The target is the BRCT domain of human protein mono-ADP-ribosyltransferase PARP4.

Target sequence: MVMGIFANCIFCLKVKYLPQQQKKKLQTDIKENGGKFSFSLNPQCTHIILDNADVLSQYQLNSIQKNHVHIANPDFIWKSIREKRLLDVKNYDP

Starting nanobody, numbered sequentially along its chain: QWQLVESGGGLVQAGGSLRLSCTASGFTFSSLGMGWYRQTAGNEREWVAFIDPGGKTYYADSVKGRFTISRDNAKNTVYLQMNSLKPEDTAVYYCAANRIKGGRLQFYWGQGTPVTVSS

Predicted complex (target, then binder):
């Protein structure tokens, strides 16, 4: 059985500006590749996916500062799928 | 080396106004989120206002309608216009910058500028 590239990933999705069709595709792409997602930041989240840096409230910024969660844009997800491996978040800042 | 330098603090009568400034260097300023925090002795820093890189503004409930945050990217400067000041606004005011870099949120703090509001 082939493990999905997101098998150890729990994504908090904060994608305010994506069209609804792309939001649904992002969710499906995550699940089909072994990942989980939520719309709320919680302690189990490994990543926050932002389509723009201005999406976060000040409360969420403080929470992110206290946690070791990775921050990336949606291209991180799609490029990881395209390359069939979990990429490094460092090149995918929102 | 980066720097955040606050100015404009001082002593003011209740009902008065002050304008705080914070000039940033060593950053790409237009990409920063900028905010103001304040702190009284024996307490944690309290968030006051925030302006994101795109210019959208946010305020703590205690200052809404009285304080206005703004930025001038050409001058690498963020401002806090404080009107209708009250004695409870007395604090050291800190400029803060944040950015997302390398998948992480980074915060930077200024040295603070004292504000005293007398009754």
């Amino acid at each position: 059985m082939v493990m999905g590239i997101f098998a150890n990933c729990i994504f908090c999705l904060k994608v305010k500006y994506l069209p609804q069709q792309q939001k649904k595709k992002l969710q499906t792409d995550i699940k089909e590749n072994g990942g989980k997602f939520s719309f709320s930041l919680n302690p189990q989240c490994t990543h926050i996916i932002l389509d723009n840096a201005d999406v976060l409230s000040q409360y969420q910024l403080n929470s992110i500062q206290k946690n070791h969660v990775h921050i990336a844009n949606p291209d991180f997800i799609w490029k990881s799928i395209r390359e069939k491996r979990l990429l490094d978040v460092k090149n995918y800042d929102p | 080396q980066w720097q955040l330098v606050e100015s404009g603090g001082g002593l003011v009568q209740a009902g008065g106004s002050l304008r705080l400034s914070c000039t940033a260097s060593g950053f790409t300023f237009s990409s920063l989120g900028m905010g103001w925090y304040r702190q009284t002795a024996g307490n944690e820093r309290e968030w006051v206002a925030f302006i994101d890189p795109g210019g959208k503004t946010y305020y703590a409930d205690s200052v809404k309608g009285r304080f206005t945050i703004s930025r001038d990217n050409a001058k690498n400067t963020v401002y806090l216009q404080m009107n209708s000041l009250k004695p409870e606004d007395t604090a050291v005011y800190y400029c803060a910058a944040n950015r997302i870099k390398g998948g992480r949120l980074q915060f930077y703090w200024g040295q603070g500028t004292p504000v005293t509001v007398s009754s």

All structures and binding changes here come from a computational model judging predicted interfaces, not from measurements.

The first candidate makes three changes in the binder's CDR2: D52W, K56R and Y58F. Incorporating them is predicted to boost affinity greatly. The old D52 sits against target D54, pairing two negative charges. W52 removes that repulsion, spreads its ring over target A53, D54, L56 and L61, and hydrogen-bonds to the L56 backbone. Binder R56 reaches the backbone of target D54, despite coming near the positive K16, while F58 only grazes the surface. The tryptophan looks like the main contributor, though its effect is not isolated. This becomes the working design.

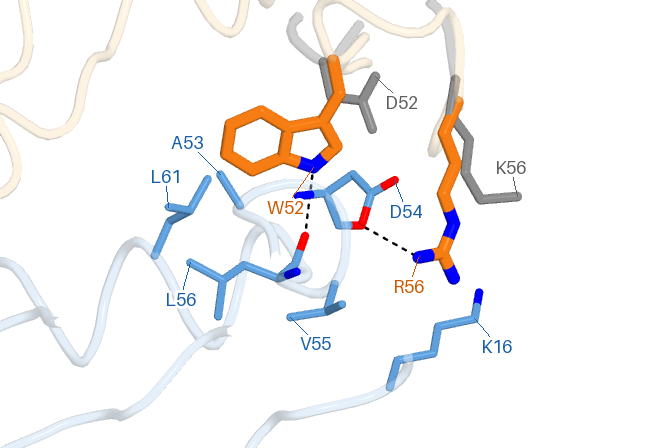
D52W and K56R near target K16, A53, D54, L56 and L61, with old side chains in gray, new ones in orange and target residues in blue. Dashes in these pictures mark polar contacts in a single prediction; a bond that most other predictions lack is treated as absent in the text.

Next come K101N, G102W and F107H, all in CDR3. The prediction is that they make the nanobody bind much worse. Locally, little looks amiss: N101 stays peripheral, W102 keeps the backbone hydrogen bond to target D93 while leaning on K90, and H107 adds a hydrogen bond to target Q65. Farther away, binder W52 loses its bond to the backbone of target L56. That may matter, but no single change can be blamed, and all three are dropped.

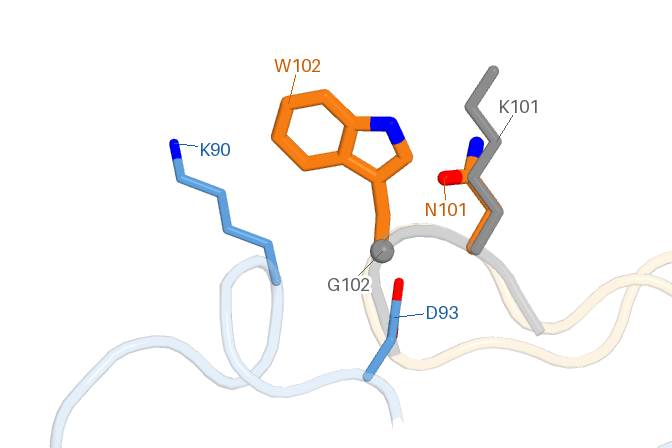
G102W and K101N beside target K90 and D93.

Another CDR3 candidate pairs G103M with F107D, which appears to compromise predicted binding severely. Binder G103 normally bonds backbone to backbone with target I71 and also hydrogen-bonds to D93, while binder F107 rests on target Q65. With the changes, the model cannot place the nanobody reliably. A methionine may crowd the close backbone approach, or an aspartate may be a poor substitute for the ring. Neither is kept.

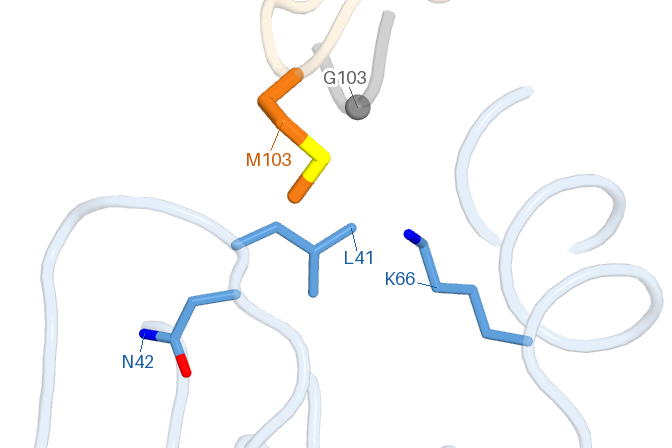
G103M with target L41, N42 and K66, the old binder laid onto the new pose.

According to the structural model, P53S in CDR2 and Q106Y in CDR3 leave binding essentially unaffected. Neither position holds a lasting contact with the target before or after, so the new side chains probably have little to offer. Some contacts elsewhere lapse, including the hydrogen bond from binder Y37 to target Q58, without evident cost. The working design stays as it is.

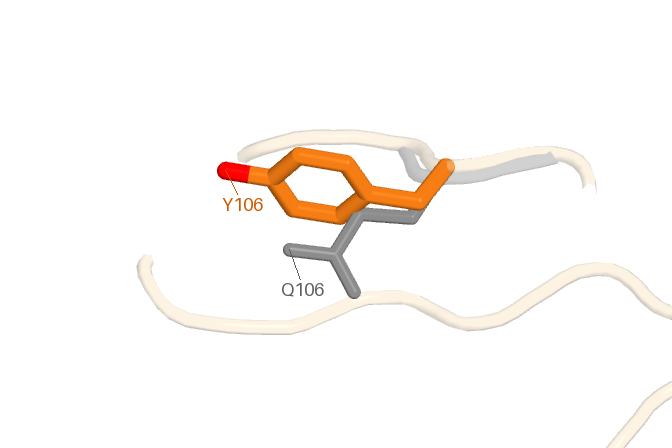
Q106Y, with no target residue close enough to draw.

Incorporating F107Y alone is expected to boost affinity. The tyrosine lies against target Q65 just as the phenylalanine does, but its hydroxyl may suit those polar surroundings better. The visible differences are indirect: the binder's framework W47 gains a hydrogen bond to target Q58, and binder R56 no longer sits close to target K16. Y107 joins the working design.

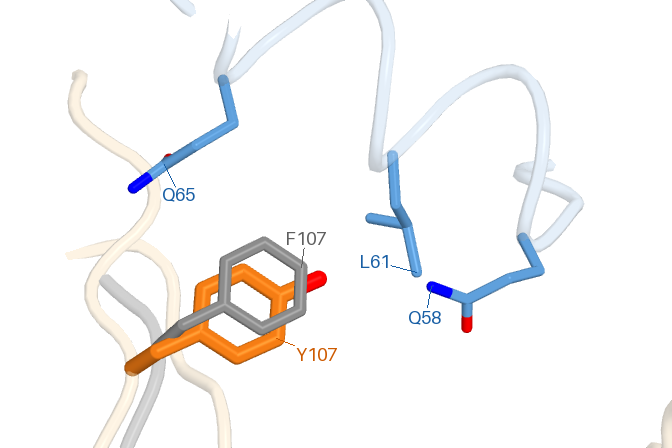
F107Y with target Q58, L61 and Q65.

The following candidate combines F50L in CDR2 with Y107N, and the resulting nanobody is computed to bind better. L50 preserves the hydrophobic contact with target L61 using a smaller side chain, and N107 exchanges packing against target Q65 for a hydrogen bond to it. Binder F58 also settles onto target L56, which suggests that less bulk at 50 lets CDR2 fit more closely. Both changes are carried forward.

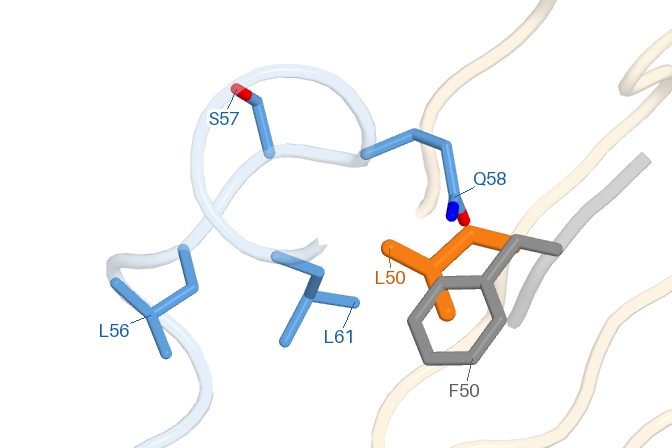
F50L among target L56, S57, Q58 and L61.

In the predictions, W52Y together with R56K appears to be neutral. Tyrosine does much of the tryptophan's job, covering target A53 and D54 and bonding to the L56 backbone, although it leans on L56 in place of L61. Lysine, like arginine, bonds to the backbone of target D54 and sits near K16. Similar chemistry seems sufficient at both positions, and the working design retains W52 and R56.

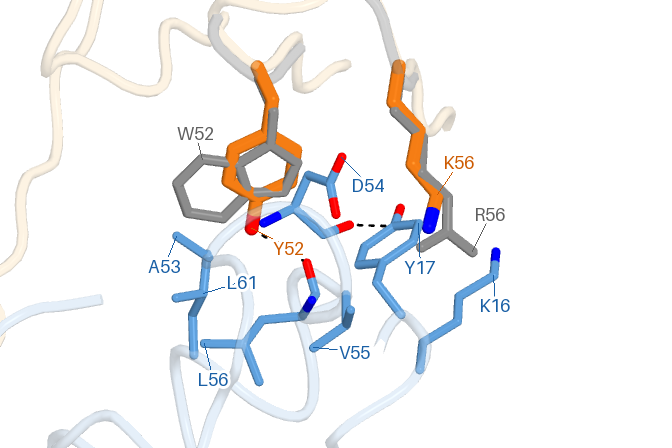
W52Y and R56K with target K16, A53, D54, L56 and L61.

The model next assesses L105D in CDR3 and finds that it sharply decreases binding. The leucine nestles against L61, I64 and Q65 on a target helix, and with aspartate there is no dependable binding pose at all. The likely reason is that a short, charged side chain gives up hydrophobic packing and would have to shed water to occupy this largely greasy patch. L105 stays.

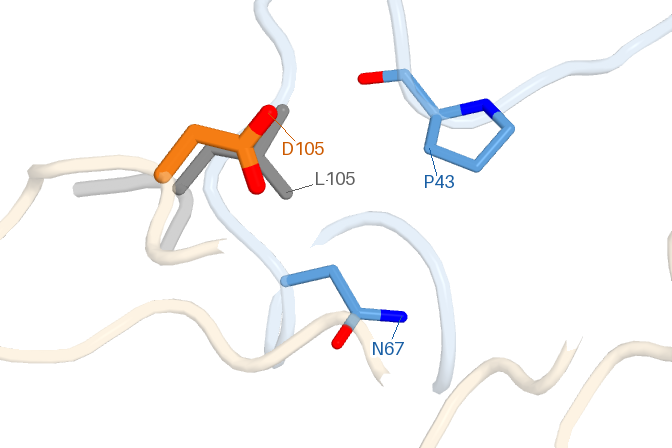
L105D with target P43 and N67, the old binder overlaid on the new pose.

Introducing G103I is predicted to reduce affinity drastically. The glycine's backbone hydrogen bonds to target I71 and D93 give way to an arrangement too uncertain to interpret. Because this change comes alone, it shows that position 103 is sensitive in its own right. Glycine can approach closely and adopt backbone angles that a branched residue resists, and either ability could matter here. The change is discarded.

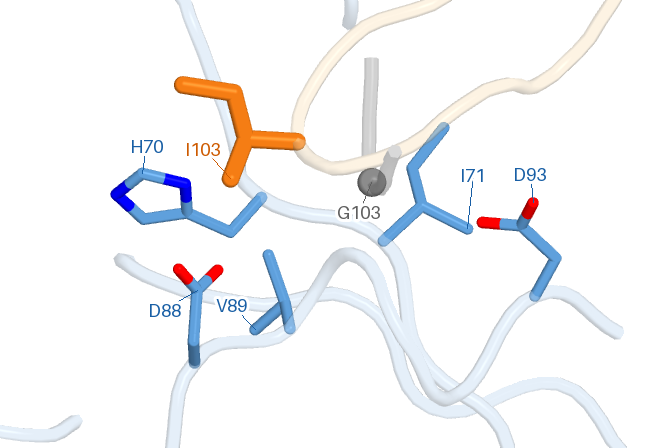
G103I near target H70, I71, V89 and D93.

With G103W at the same position, the forecast is a much weaker binder. Again the backbone pairing with target I71 is replaced by no trustworthy pose. A flat aromatic ring does not rescue the fit, which suggests that the difficulty is losing glycine rather than the shape of its replacement. The working design keeps G103.

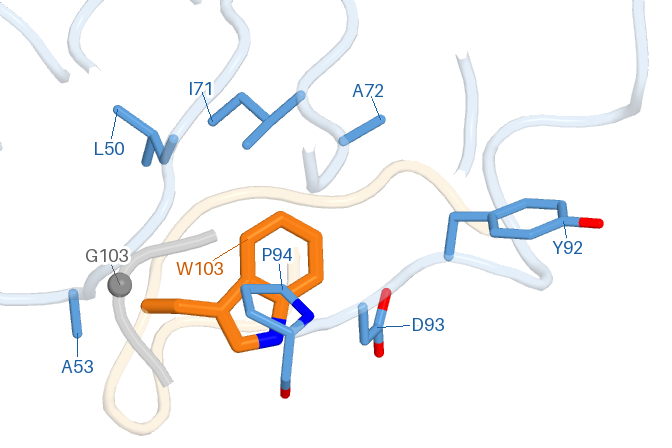
G103W with target I71, Y92, D93 and P94, the old binder superimposed on the new pose.

Two earlier changes return in a new pairing, R56K and G102W, which appears neutral for modelled binding. K56 maintains the hydrogen bond to the backbone of target D54 and adds some packing there. W102 preserves the backbone bond to target D93 and reaches K90. Unlike its neighbor, then, position 102 seems to have room for a large side chain, and G102W alone is unlikely to explain the second candidate's decline. Neither change is adopted.

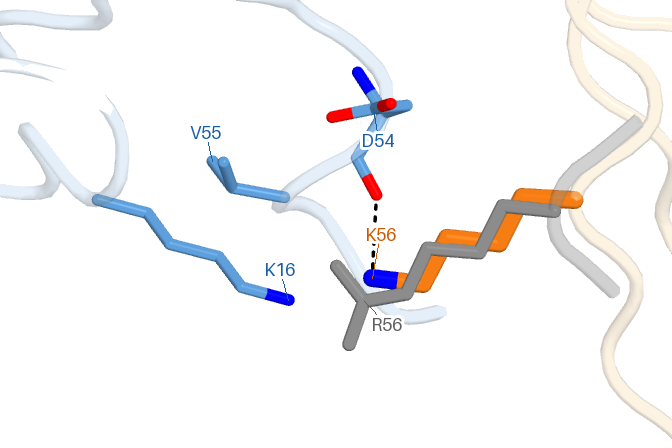
R56K beside target K16, D54 and V55.

By the model's estimate, F58L in CDR2 with N98L in CDR3 leaves binding about where it is. L58 still touches target S57 but lets go of L56. L98 packs against target L61, which the asparagine only brushes, while binder L50 loses that same contact and W52 loses its hydrogen bond to the target backbone. Gains and losses may simply cancel, and the working design is unchanged.

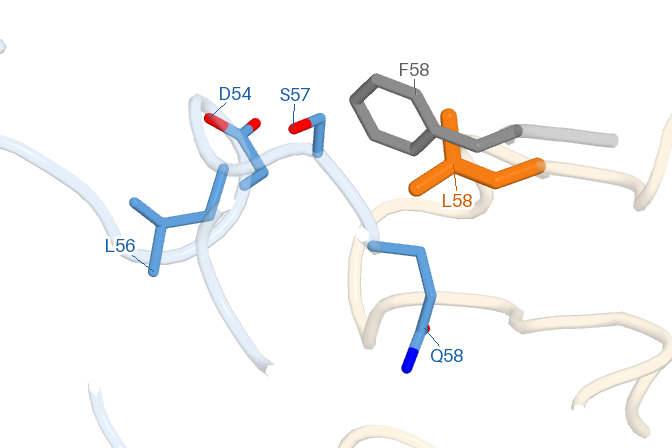
F58L with target D54, L56, S57 and Q58.

Incorporating F58H is expected to reduce affinity. Histidine keeps the contact with target S57 but trades packing on L56 for a hydrogen bond to its backbone. Binder L50 and W52 pick up some packing, yet R56 loses its bond to target D54, and binder I100 slips off target D93. The new polar contact apparently does not repay what it displaces, so F58 remains.

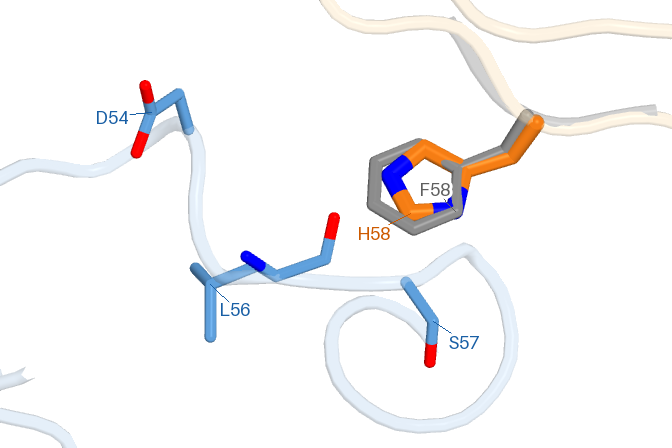
F58H next to target D54, L56 and S57.

L50F restores the starting residue in CDR2, and it is predicted to make the nanobody bind far worse. Both side chains contact target L61, so the difference seems to lie with the neighbors. Binder W47 loses its hydrogen bond to target Q58, and binder F58 lifts off target L56. New bonds from binder R104 to target V69 and H70 evidently do not compensate. This single change supports the idea that the ring is too bulky here, and L50 is retained.

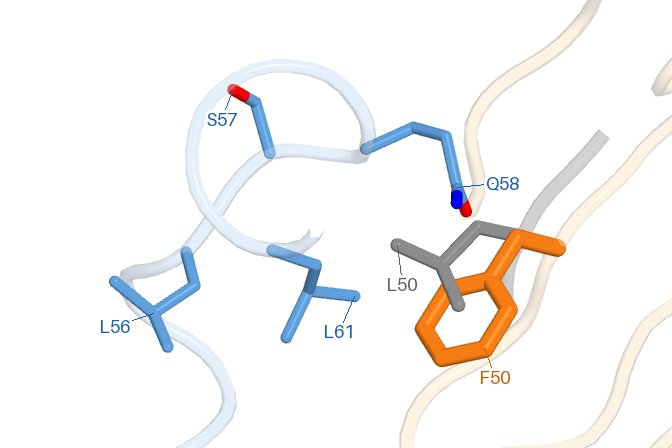
L50F among target L56, S57, Q58 and L61.

The next candidate brings S31K in CDR1 and N98V in CDR3, which appear to boost computed binding. The contacts do not explain this well. Position 31 has no stable contact with either residue, and V98 skims target L61 much as the asparagine does. Binder L105 gains packing on target I71 while binder L50 eases off target L61, perhaps reflecting a small shift in how the loops sit. Both changes enter the working design.

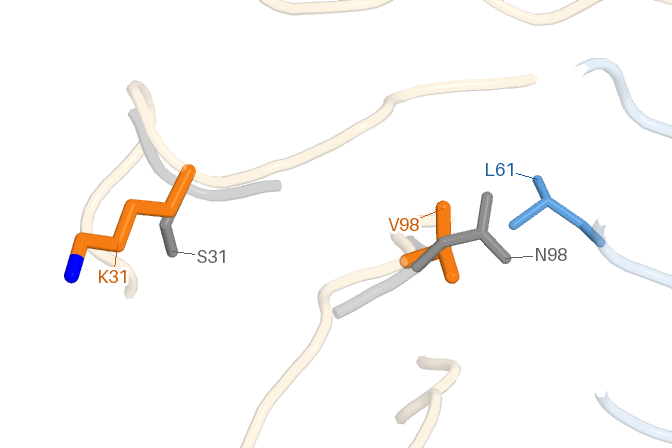
N98V and S31K, shown with target L61.

L50F is then tried on this updated background, and according to the structural model it decreases binding. The leucine now only brushes target L56, S57, Q58 and L61, whereas phenylalanine packs against L61. Binder R56 even gains a bond to the backbone of target V55 and moves clear of K16. These contacts do not account for the loss, but the preference for leucine holds in both backgrounds, so L50 stays.

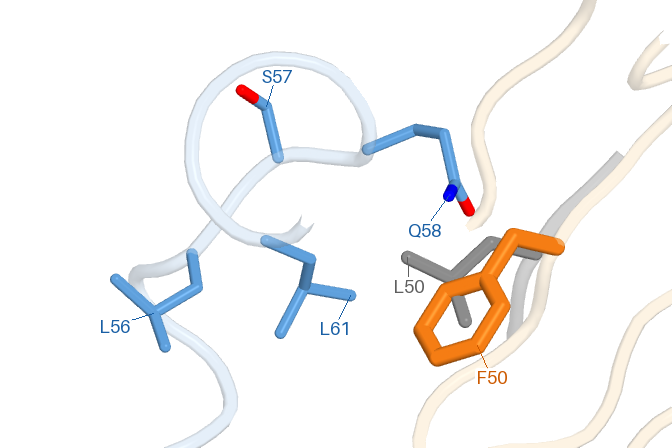
L50F with target L56, S57, Q58 and L61.

Incorporating F58V and G103L is predicted to cut affinity steeply. The pair removes the ring that covers target L56 and S57 along with the glycine that bonds to I71 and D93, and the model no longer settles on a credible complex. The valine's share is unknown, but the result matches every other replacement of G103. Both changes are rejected.

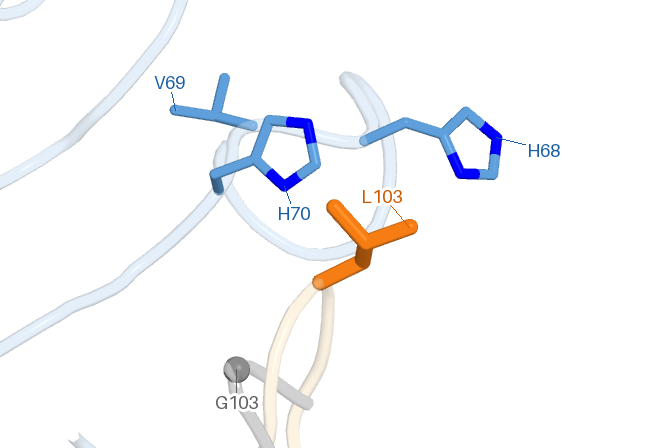
G103L with target H68, V69 and H70, the old binder laid over the new pose.

The best design overall is the one that gains S31K and N98V. Relative to the start, it carries S31K, F50L, D52W, K56R, Y58F, N98V and F107N, with a confidently modelled interface and far better predicted binding.

Final sequence: QWQLVESGGGLVQAGGSLRLSCTASGFTFSKLGMGWYRQTAGNEREWVALIWPGGRTFYADSVKGRFTISRDNAKNTVYLQMNSLKPEDTAVYYCAAVRIKGGRLQNYWGQGTPVTVSS

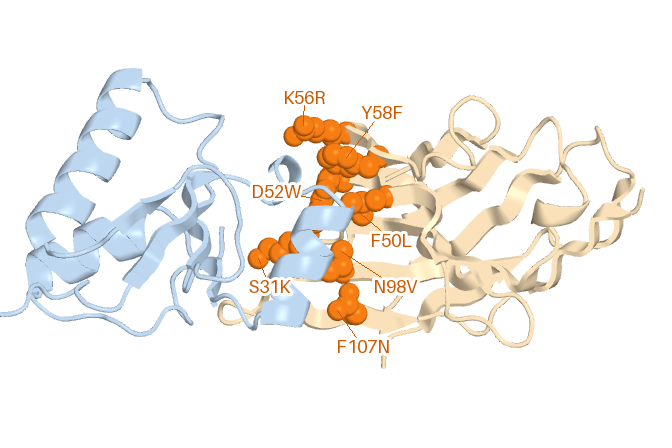
The final complex, with the target in pale blue, the binder in pale orange and side chains that differ from the start as orange spheres.

The predictions favor a binder that holds this target with both CDR2 and CDR3. In CDR2, that means an aromatic residue able to hydrogen-bond at 52, tryptophan or tyrosine, lying over target A53 and D54. Arginine or lysine at 56 can reach the target backbone, and position 58 prefers a hydrophobic side chain to histidine. Leucine is favored over phenylalanine at 50, while framework Y37 and W47 hydrogen-bond to target Q58.

In CDR3, the predictions favor glycine at 103 for backbone pairing with target I71, and leucine at 105 against target L61 and I64. Binder I100, never varied, covers target I71, D93 and P94. Position 107 meets target Q65 through either tyrosine packing or an asparagine hydrogen bond. The main things to avoid are a bulky residue at 103, a negative charge at 105 and, probably, an acid at 52 facing target D54.